# A helical minibinder on a winged helix DNA-binding domain-containing protein

The surface covered by the binder on this winged helix DNA-binding domain-containing protein is mostly helical. A helix near the N-terminus runs through its middle, flanked by a short helix and the C-terminal helix, and its nonpolar side chains are interspersed with charged ones.

Target sequence: MYNELDPVLSTPVRLAVVSALIKMKQADFSYLMEITKTTQGNLSHQLKKLNEAEYIEVIKTFKGNYPHTICKLTAKGRKAFEKYVEDIKKYLHL

The starting design has 75 residues, forming two helices and an acidic tail.

Starting sequence: SAAIRRMIRMLRRQIRMLRRVVRYFRARGLGKDPDVKMIAKLLRLLIKLAKALMAMNGESDDEEDDEEDEEEDED

In silico complex, binder last:
Amino acid sequence: MYNELDPVLSTPVRLAVVSALIKMKQADFSYLMEITKTTQGNLSHQLKKLNEAEYIEVIKTFKGNYPHTICKLTAKGRKAFEKYVEDIKKYLHL
Amino acid sequence: SAAIRRMIRMLRRQIRMLRRVVRYFRARGLGKDPDVKMIAKLLRLLIKLAKALMAMNGESDDEEDDEEDEEEDED
Repeated sequence: MYNELDPVLSTPVRLAVVSALIKMKQADFSYLMEITKTTQGNLSHQLKKLNEAEYIEVIKTFKGNYPHTICKLTAKGRKAFEKYVEDIKKYLHL
Repeated sequence: SAAIRRMIRMLRRQIRMLRRVVRYFRARGLGKDPDVKMIAKLLRLLIKLAKALMAMNGESDDEEDDEEDEEEDED
């Protein structure tokens, strides 16, 4: 049944962010904007959802005079991504 | 049915985003990186799932609208 897939990762931007962080381990907001090409508002919303699920840590700091957001993949987030891959394989009987 | 169509639309958006992610890293010479390979594997699995669901629902590949992220048009 499709509802057995992680609902946090079952959205386009959230899956893309976690996927990018699998390789990057951490990235700032502008880097994630570049990779995903989503709107700033949508990305901010999805990062909040990922943080609430504890899949990422969100660190708010400053770069010069400007707010700067850094996202780090957690161990829980990495495990959730790996499980997501395996769960899709089960749906496809692979 | 409406639930399957909604899932197909979601998968198409995930596929579009993951293609961008994989292309981003491949353009930087990281296509052989084990983590990038895992991302690419997920992309292939999502494509297979979307195609399987479209076959179940009797839909063709070229008839889907991708309007769920309309906020992207307003940057």

All structures and effects on binding described here come from computation, not experiment. Mutations are always in the binder, and each variant is compared with the parent sequence, the best design up to that point.

## Q14M/F25A/D33E

Predicted affinity decreases with Q14M/F25A/D33E. Methionine cannot keep the glutamine's hydrogen bond to the backbone of target L9. Alanine no longer reaches target A20 and M24, and glutamate loses the salt bridge to target K23. Any of these losses could contribute.

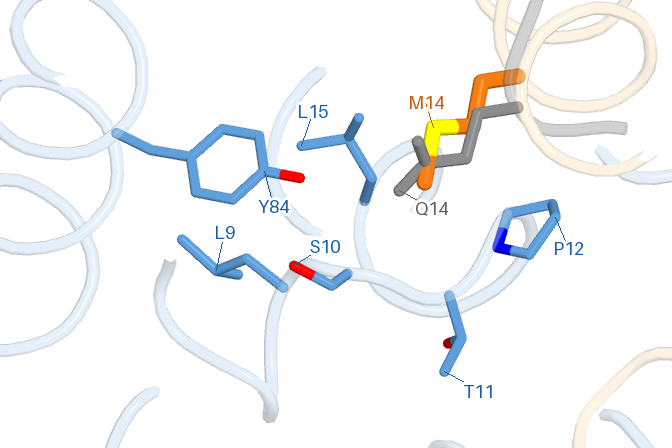
Q14M beside target L9, S10, P12 and L15, with the old side chain gray, the new one orange and target residues blue. Dashes in these pictures mark polar contacts in a single prediction; only those that persist from model to model count as bonds in the text.

## M10R/I39Y/L46P

M10R/I39Y/L46P causes a large decrease in predicted affinity, and no reliable complex is modelled. In the parent, binder I39 rests on target S19 and binder L46 on target I88. Tyrosine may crowd the first site, while proline, lacking a backbone NH, probably disrupts the second helix.

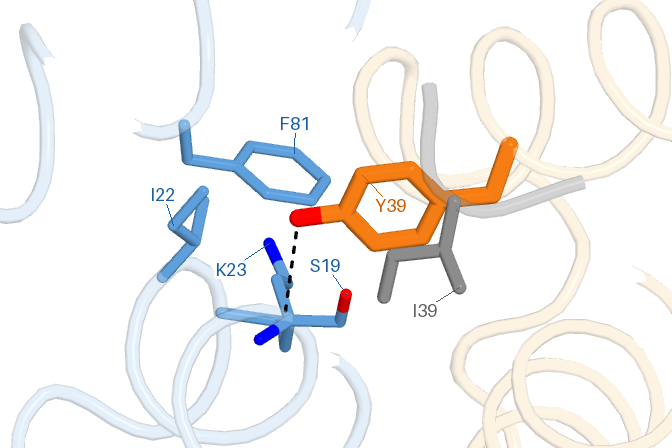
I39Y near target S19, I22, K23 and F81.

## R13S/F25L/L30I

With R13S/F25L/L30I, predicted affinity decreases sharply. Positions 13 and 30 keep their partners, target P12 and K23, but leucine at 25 gives up target A20 and M24. Shortening the arginine also removes helix-favoring character and charge, so the lost phenyl ring is only one candidate cause.

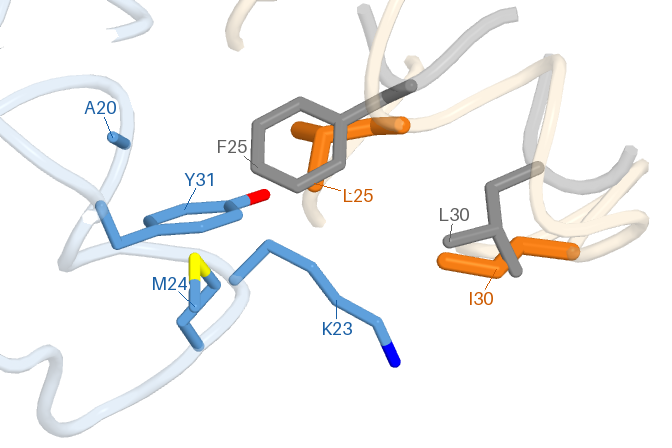
F25L and L30I near target A20, K23 and M24.

## R13M/V36I/L45Y

R13M/V36I/L45Y decreases predicted affinity. The tyrosine adds contacts with target V85 and I88, yet binder V21 and F25 both leave target A20. Extra bulk in one place may unseat the helices in another.

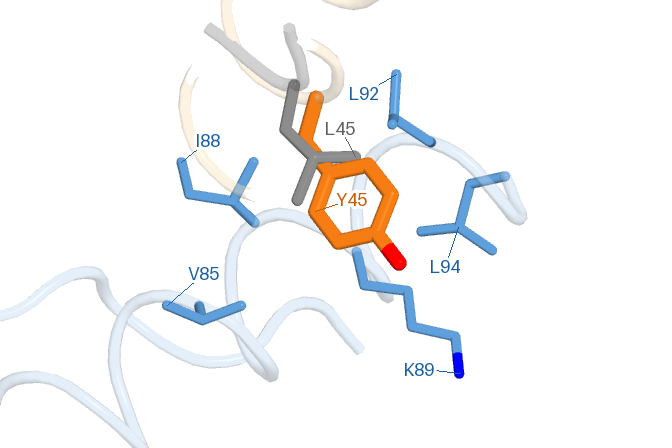
L45Y among target V85, I88, K89 and L92.

## D69Q/E71L/E72H

Predicted affinity is about the same after D69Q/E71L/E72H, and the parent stays. Of these tail residues, only E71 had a steady partner, target T39. The new ones have none, suggesting that this stretch contributes little.

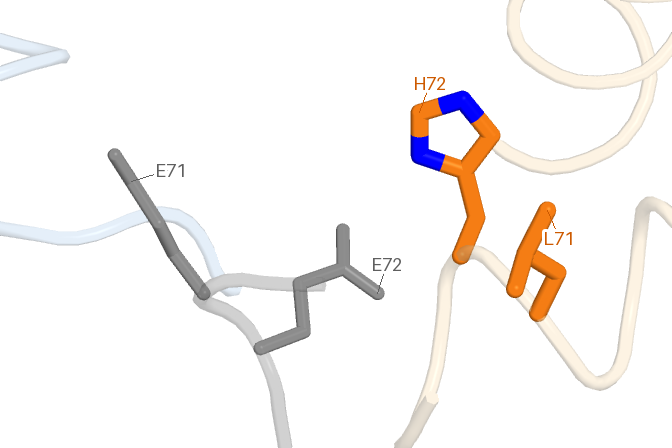
E71L and E72H, with the old binder laid onto the new pose and no target residue near enough to draw.

## M10N/M17P/L18S

For M10N/M17P/L18S, predicted affinity decreases greatly and the binder's placement becomes uncertain. The parent's M17 lies across target P12, A16 and T36, and its L18 grazes target L15. Proline may distort the first helix, and serine may weaken its nonpolar face.

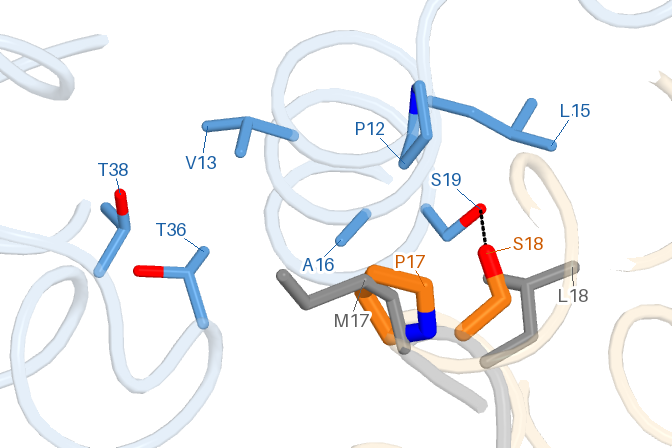
M17P and L18S near target P12, L15, A16 and T36.

## M10N/I39V/L42Y/E72T

M10N/I39V/L42Y/E72T brings a decrease in predicted affinity. Asparagine gains a hydrogen bond to the backbone of target S10, valine retains target S19, and threonine meets target N42. Tyrosine adds target Y84 to the leucine's partners, L15, F81 and V85. These gains do not explain the result, although the ring may be too large for its site.

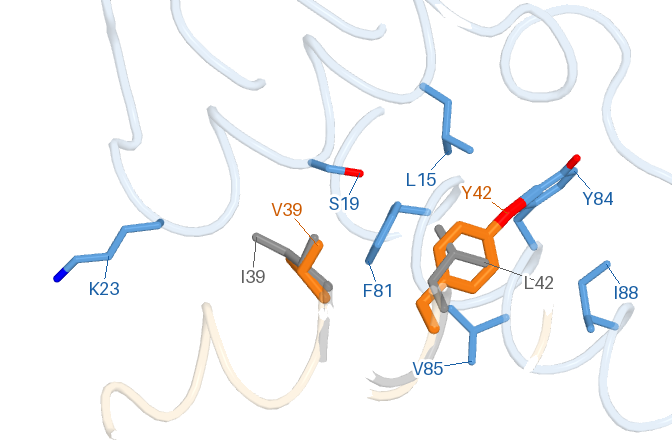
L42Y and I39V near target L15, S19, F81, Y84 and V85.

## L42A/L45V/L49M

Predicted affinity increases with L42A/L45V/L49M, which becomes the parent sequence. Alanine touches only target F81, valine trades target L92 for V85 and I88, and methionine also shifts to target I88. Binder K41 no longer sits close to the like-charged target K89, and binder Q14 gains a hydrogen bond to the backbone of target S10. Smaller side chains may let the second helix settle better, but no mutation can be credited alone.

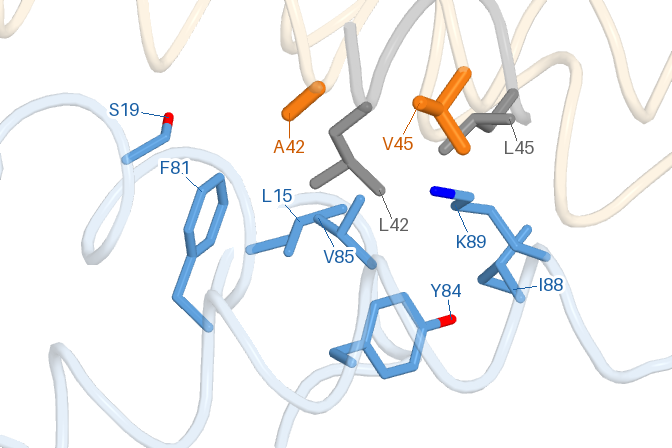
L45V and L42A facing target F81, V85, I88 and K89.

## R13I/M17W/V21Y/F25Y

R13I/M17W/V21Y/F25Y decreases predicted affinity by a wide margin. Position 13 loses target P12, tryptophan touches only target I35, and the tyrosines barely reach or leave target A20. Binder Q14 also loses hydrogen bonds to target S10 and Y84. The small target residues A16 and A20 invite close approach, which these larger rings probably prevent.

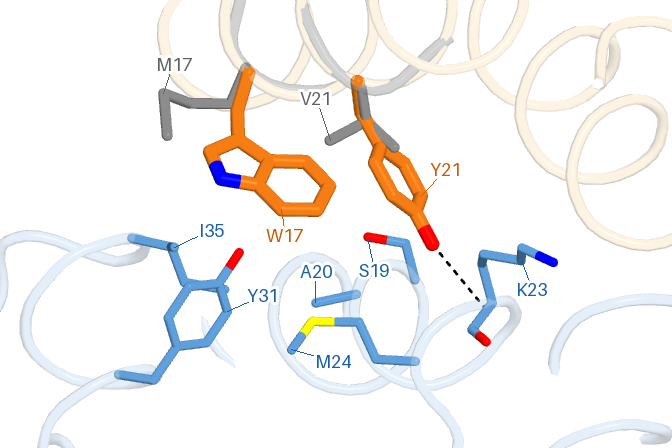
M17W and V21Y near target S19, A20 and I35, with the old binder laid onto the new pose.

## R20K/Y24F/D35F/M49I

R20K/Y24F/D35F/M49I produces a steep decrease in predicted affinity, with no trustworthy binding geometry. Three mutations are fairly conservative. D35F, however, removes a carboxylate that pairs with target K25 and R78, making it a plausible but unproven cause.

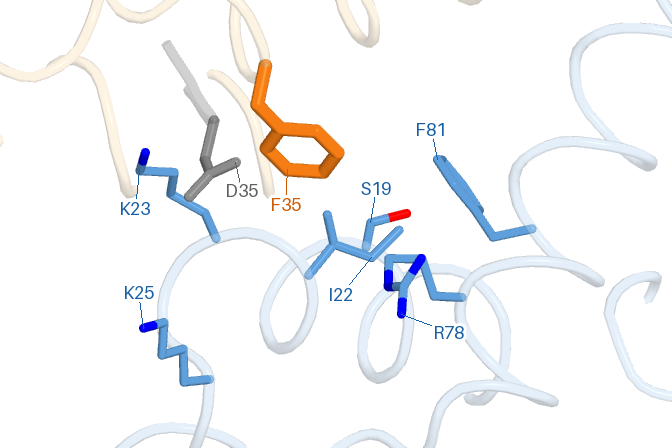
D35F near target I22, K23, K25 and R78.

## M7H/M17G/M38L/M56A

M7H/M17G/M38L/M56A leaves predicted affinity essentially unchanged and is not kept. Histidine leaves target L5 and Y91, glycine only brushes target A16, and leucine keeps target F81 but not I22 or E82. Position 56 has no steady partner either way. New packing by binder M10 and L18 may compensate.

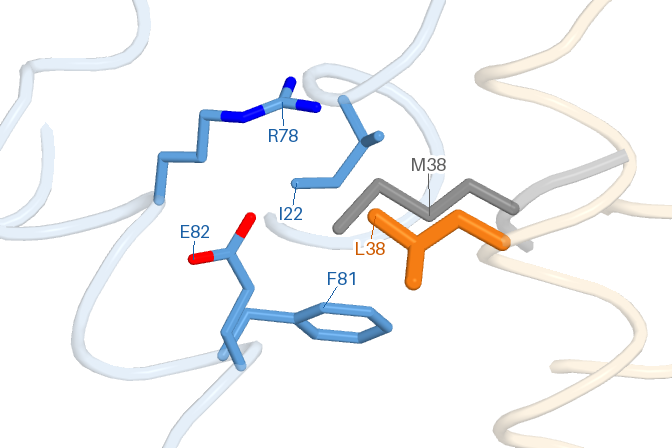
M38L near target I22, F81 and E82.

## M10R/Y24H/L30F/V45L

With M10R/Y24H/L30F/V45L, predicted affinity increases, giving a new parent sequence. Histidine forms a hydrogen bond with target Y31 while keeping target I35. Phenylalanine lies against target K23, which leucine barely reached, and a ring suits the nonpolar stem of a lysine. The restored L45 contacts target I88 and K89, while the arginine only skims the surface. Binder Q14 and R20 also regain hydrogen bonds to the target backbone, so the benefit may be shared.

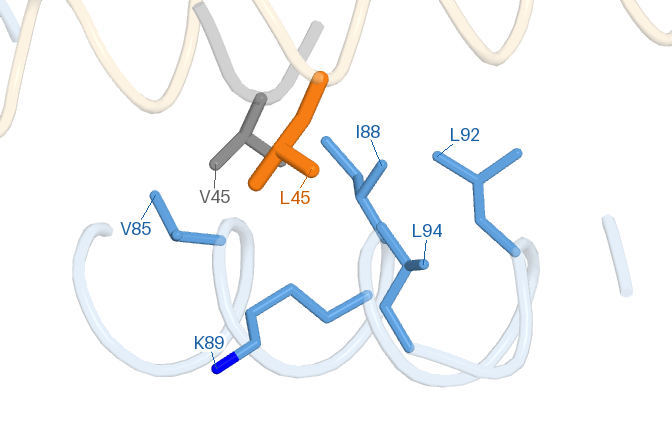
V45L beside target V85, I88 and K89.

## M38L/I39V/K48E

Predicted affinity holds roughly level with M38L/I39V/K48E, so the parent remains. Leucine again retains only target F81, valine preserves the contacts with target S19 and I22, and glutamate largely withdraws from target L92. The lost contacts appear dispensable.

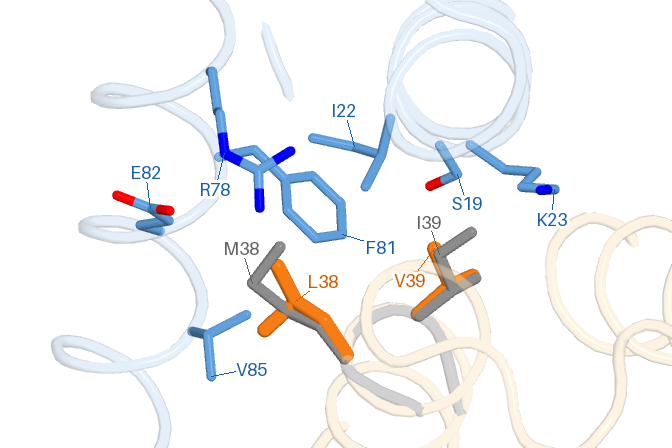
M38L and I39V near target S19, I22, F81 and E82.

## V21I/M38L/K41L

V21I/M38L/K41L makes little difference to predicted affinity and is set aside. Isoleucine still fits over target A16 and A20, and position 38 behaves as before. Leucine at 41 keeps target V85 and removes a positive charge again lying near target K89, with no net gain for the variant.

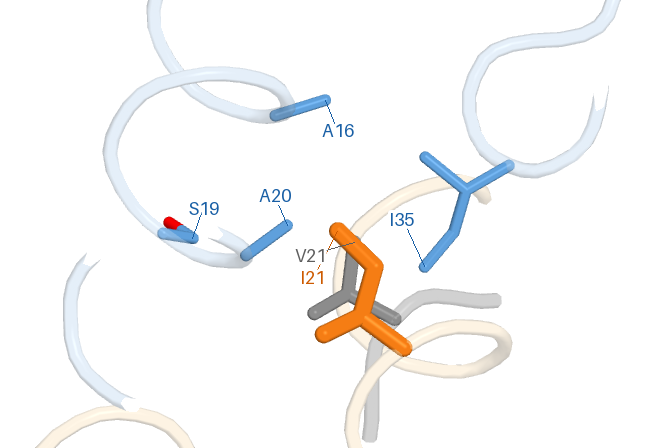
V21I over target A16, A20 and I35.

## M17K/F30W/L45V

After M17K/F30W/L45V, predicted affinity is about unchanged, and the parent is retained. Lysine hydrogen-bonds to the backbone of target T36 and K37, while binder R20 loses its bond to target T36. Tryptophan extends to target M24 and valine picks up target V85, but binder L46 leaves target I88. Gains and losses may cancel.

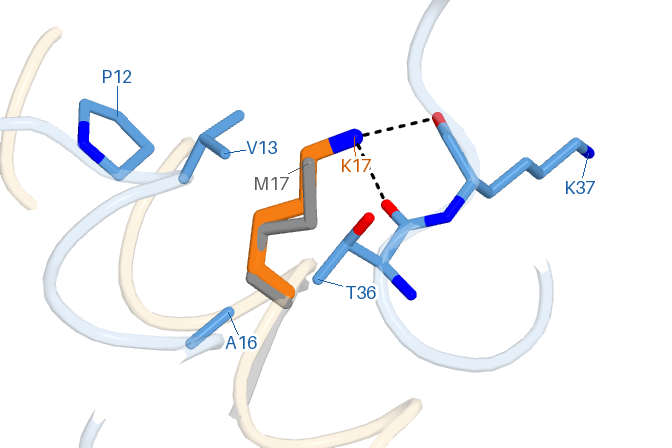
M17K near target P12, T36 and K37.

## L18K/F25W/D35Y

Predicted affinity decreases dramatically with L18K/F25W/D35Y, and the model finds no dependable pose. The mutations put a charge where leucine met target L15, enlarge the ring over target A20, and remove the acidic partner of target K25 and R78. Each could be disruptive.

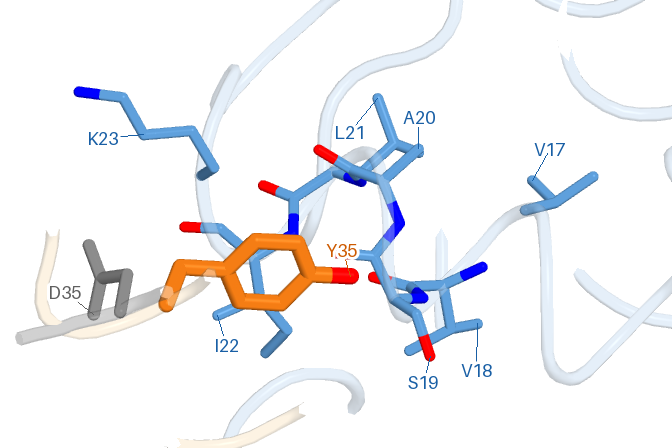
D35Y near target I22 and K23, with the variant laid onto the earlier design's pose.

## R28L/D35E/L46F

R28L/D35E/L46F gives a decrease in predicted affinity. Glutamate keeps the salt bridge to target K25 but loses R78, suggesting that length matters as well as charge. Phenylalanine reaches target L15 and Y84, while binder I39 slips off target I22. Position 28 makes only glancing contact before and after.

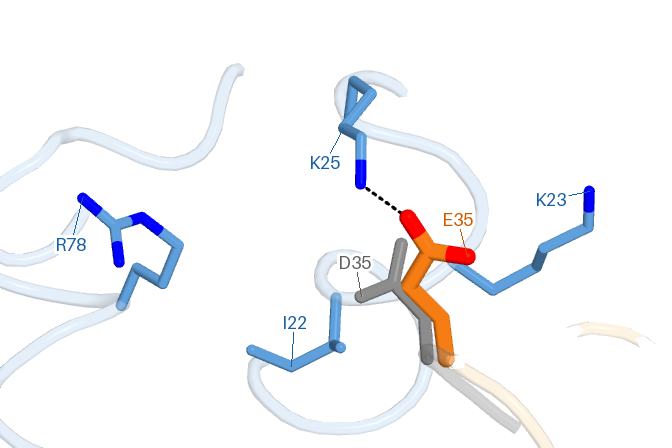
D35E near target K23, K25 and R78.

## R10L/Q14M/D33G/L53R

R10L/Q14M/D33G/L53R has little effect on predicted affinity and is not adopted. Methionine forfeits the hydrogen bonds to target L9, S10 and Y84, and glycine loses the salt bridge to target K23. Those interactions seem either modest or offset by new packing, as leucine meets target P12 and arginine meets target Y91.

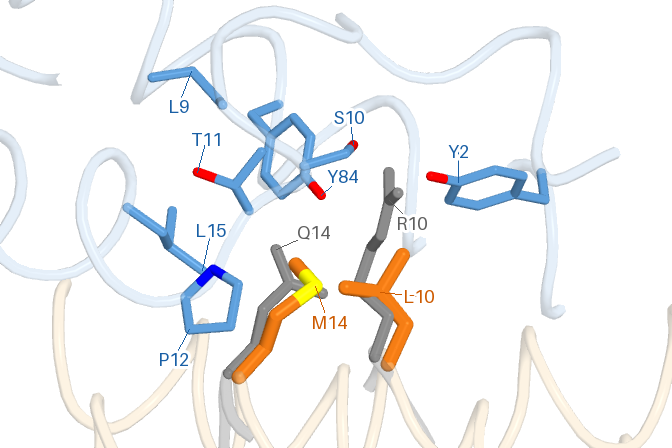
Q14M and R10L near target L9, S10, P12 and Y84.

## The resulting design

The best design differs from the start by M10R/Y24H/L30F/L42A/L49M. Its predicted affinity is higher, and its interface is modelled with confidence.

Final sequence: SAAIRRMIRRLRRQIRMLRRVVRHFRARGFGKDPDVKMIAKALRLLIKMAKALMAMNGESDDEEDDEEDEEEDED

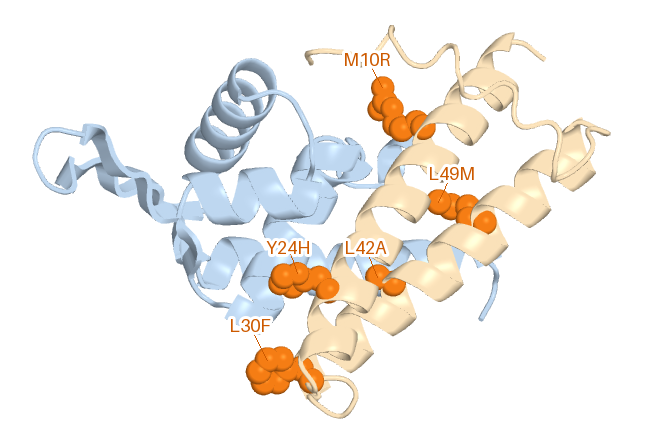
The final complex, with the target pale blue, the binder pale orange and side chains that differ from the start as orange spheres.

## What the target asks of a binder

Because the mutations come in groups, preferences at single positions remain inferences. On the binder's first helix, the predictions favor F25 over target A20, K23 and M24, a compact valine or isoleucine at 21, L18 against target L15, and R13 by target P12. Every variant replacing R13, L18 or F25 has lower predicted affinity. H24 supplies a hydrogen bond to target Y31, and an aromatic residue at 30 covers target K23.

On the second helix, the predictions favor aspartate at 35, pairing with target K25 and R78. Small or medium aliphatic side chains suit the rest: isoleucine or valine at 39 against target S19 and I22, and A42, leucine or valine at 45, L46 and M49 along target F81 to Y91. Binder positions 14, 17 and 38 accept some substitutions, and the tail changes tested alone matter little.

The predictions argue against proline within either helix and against aromatic rings at binder positions 17, 21, 35, 39, 42, 45 and 46. On this surface, close fit appears to count for more than added bulk.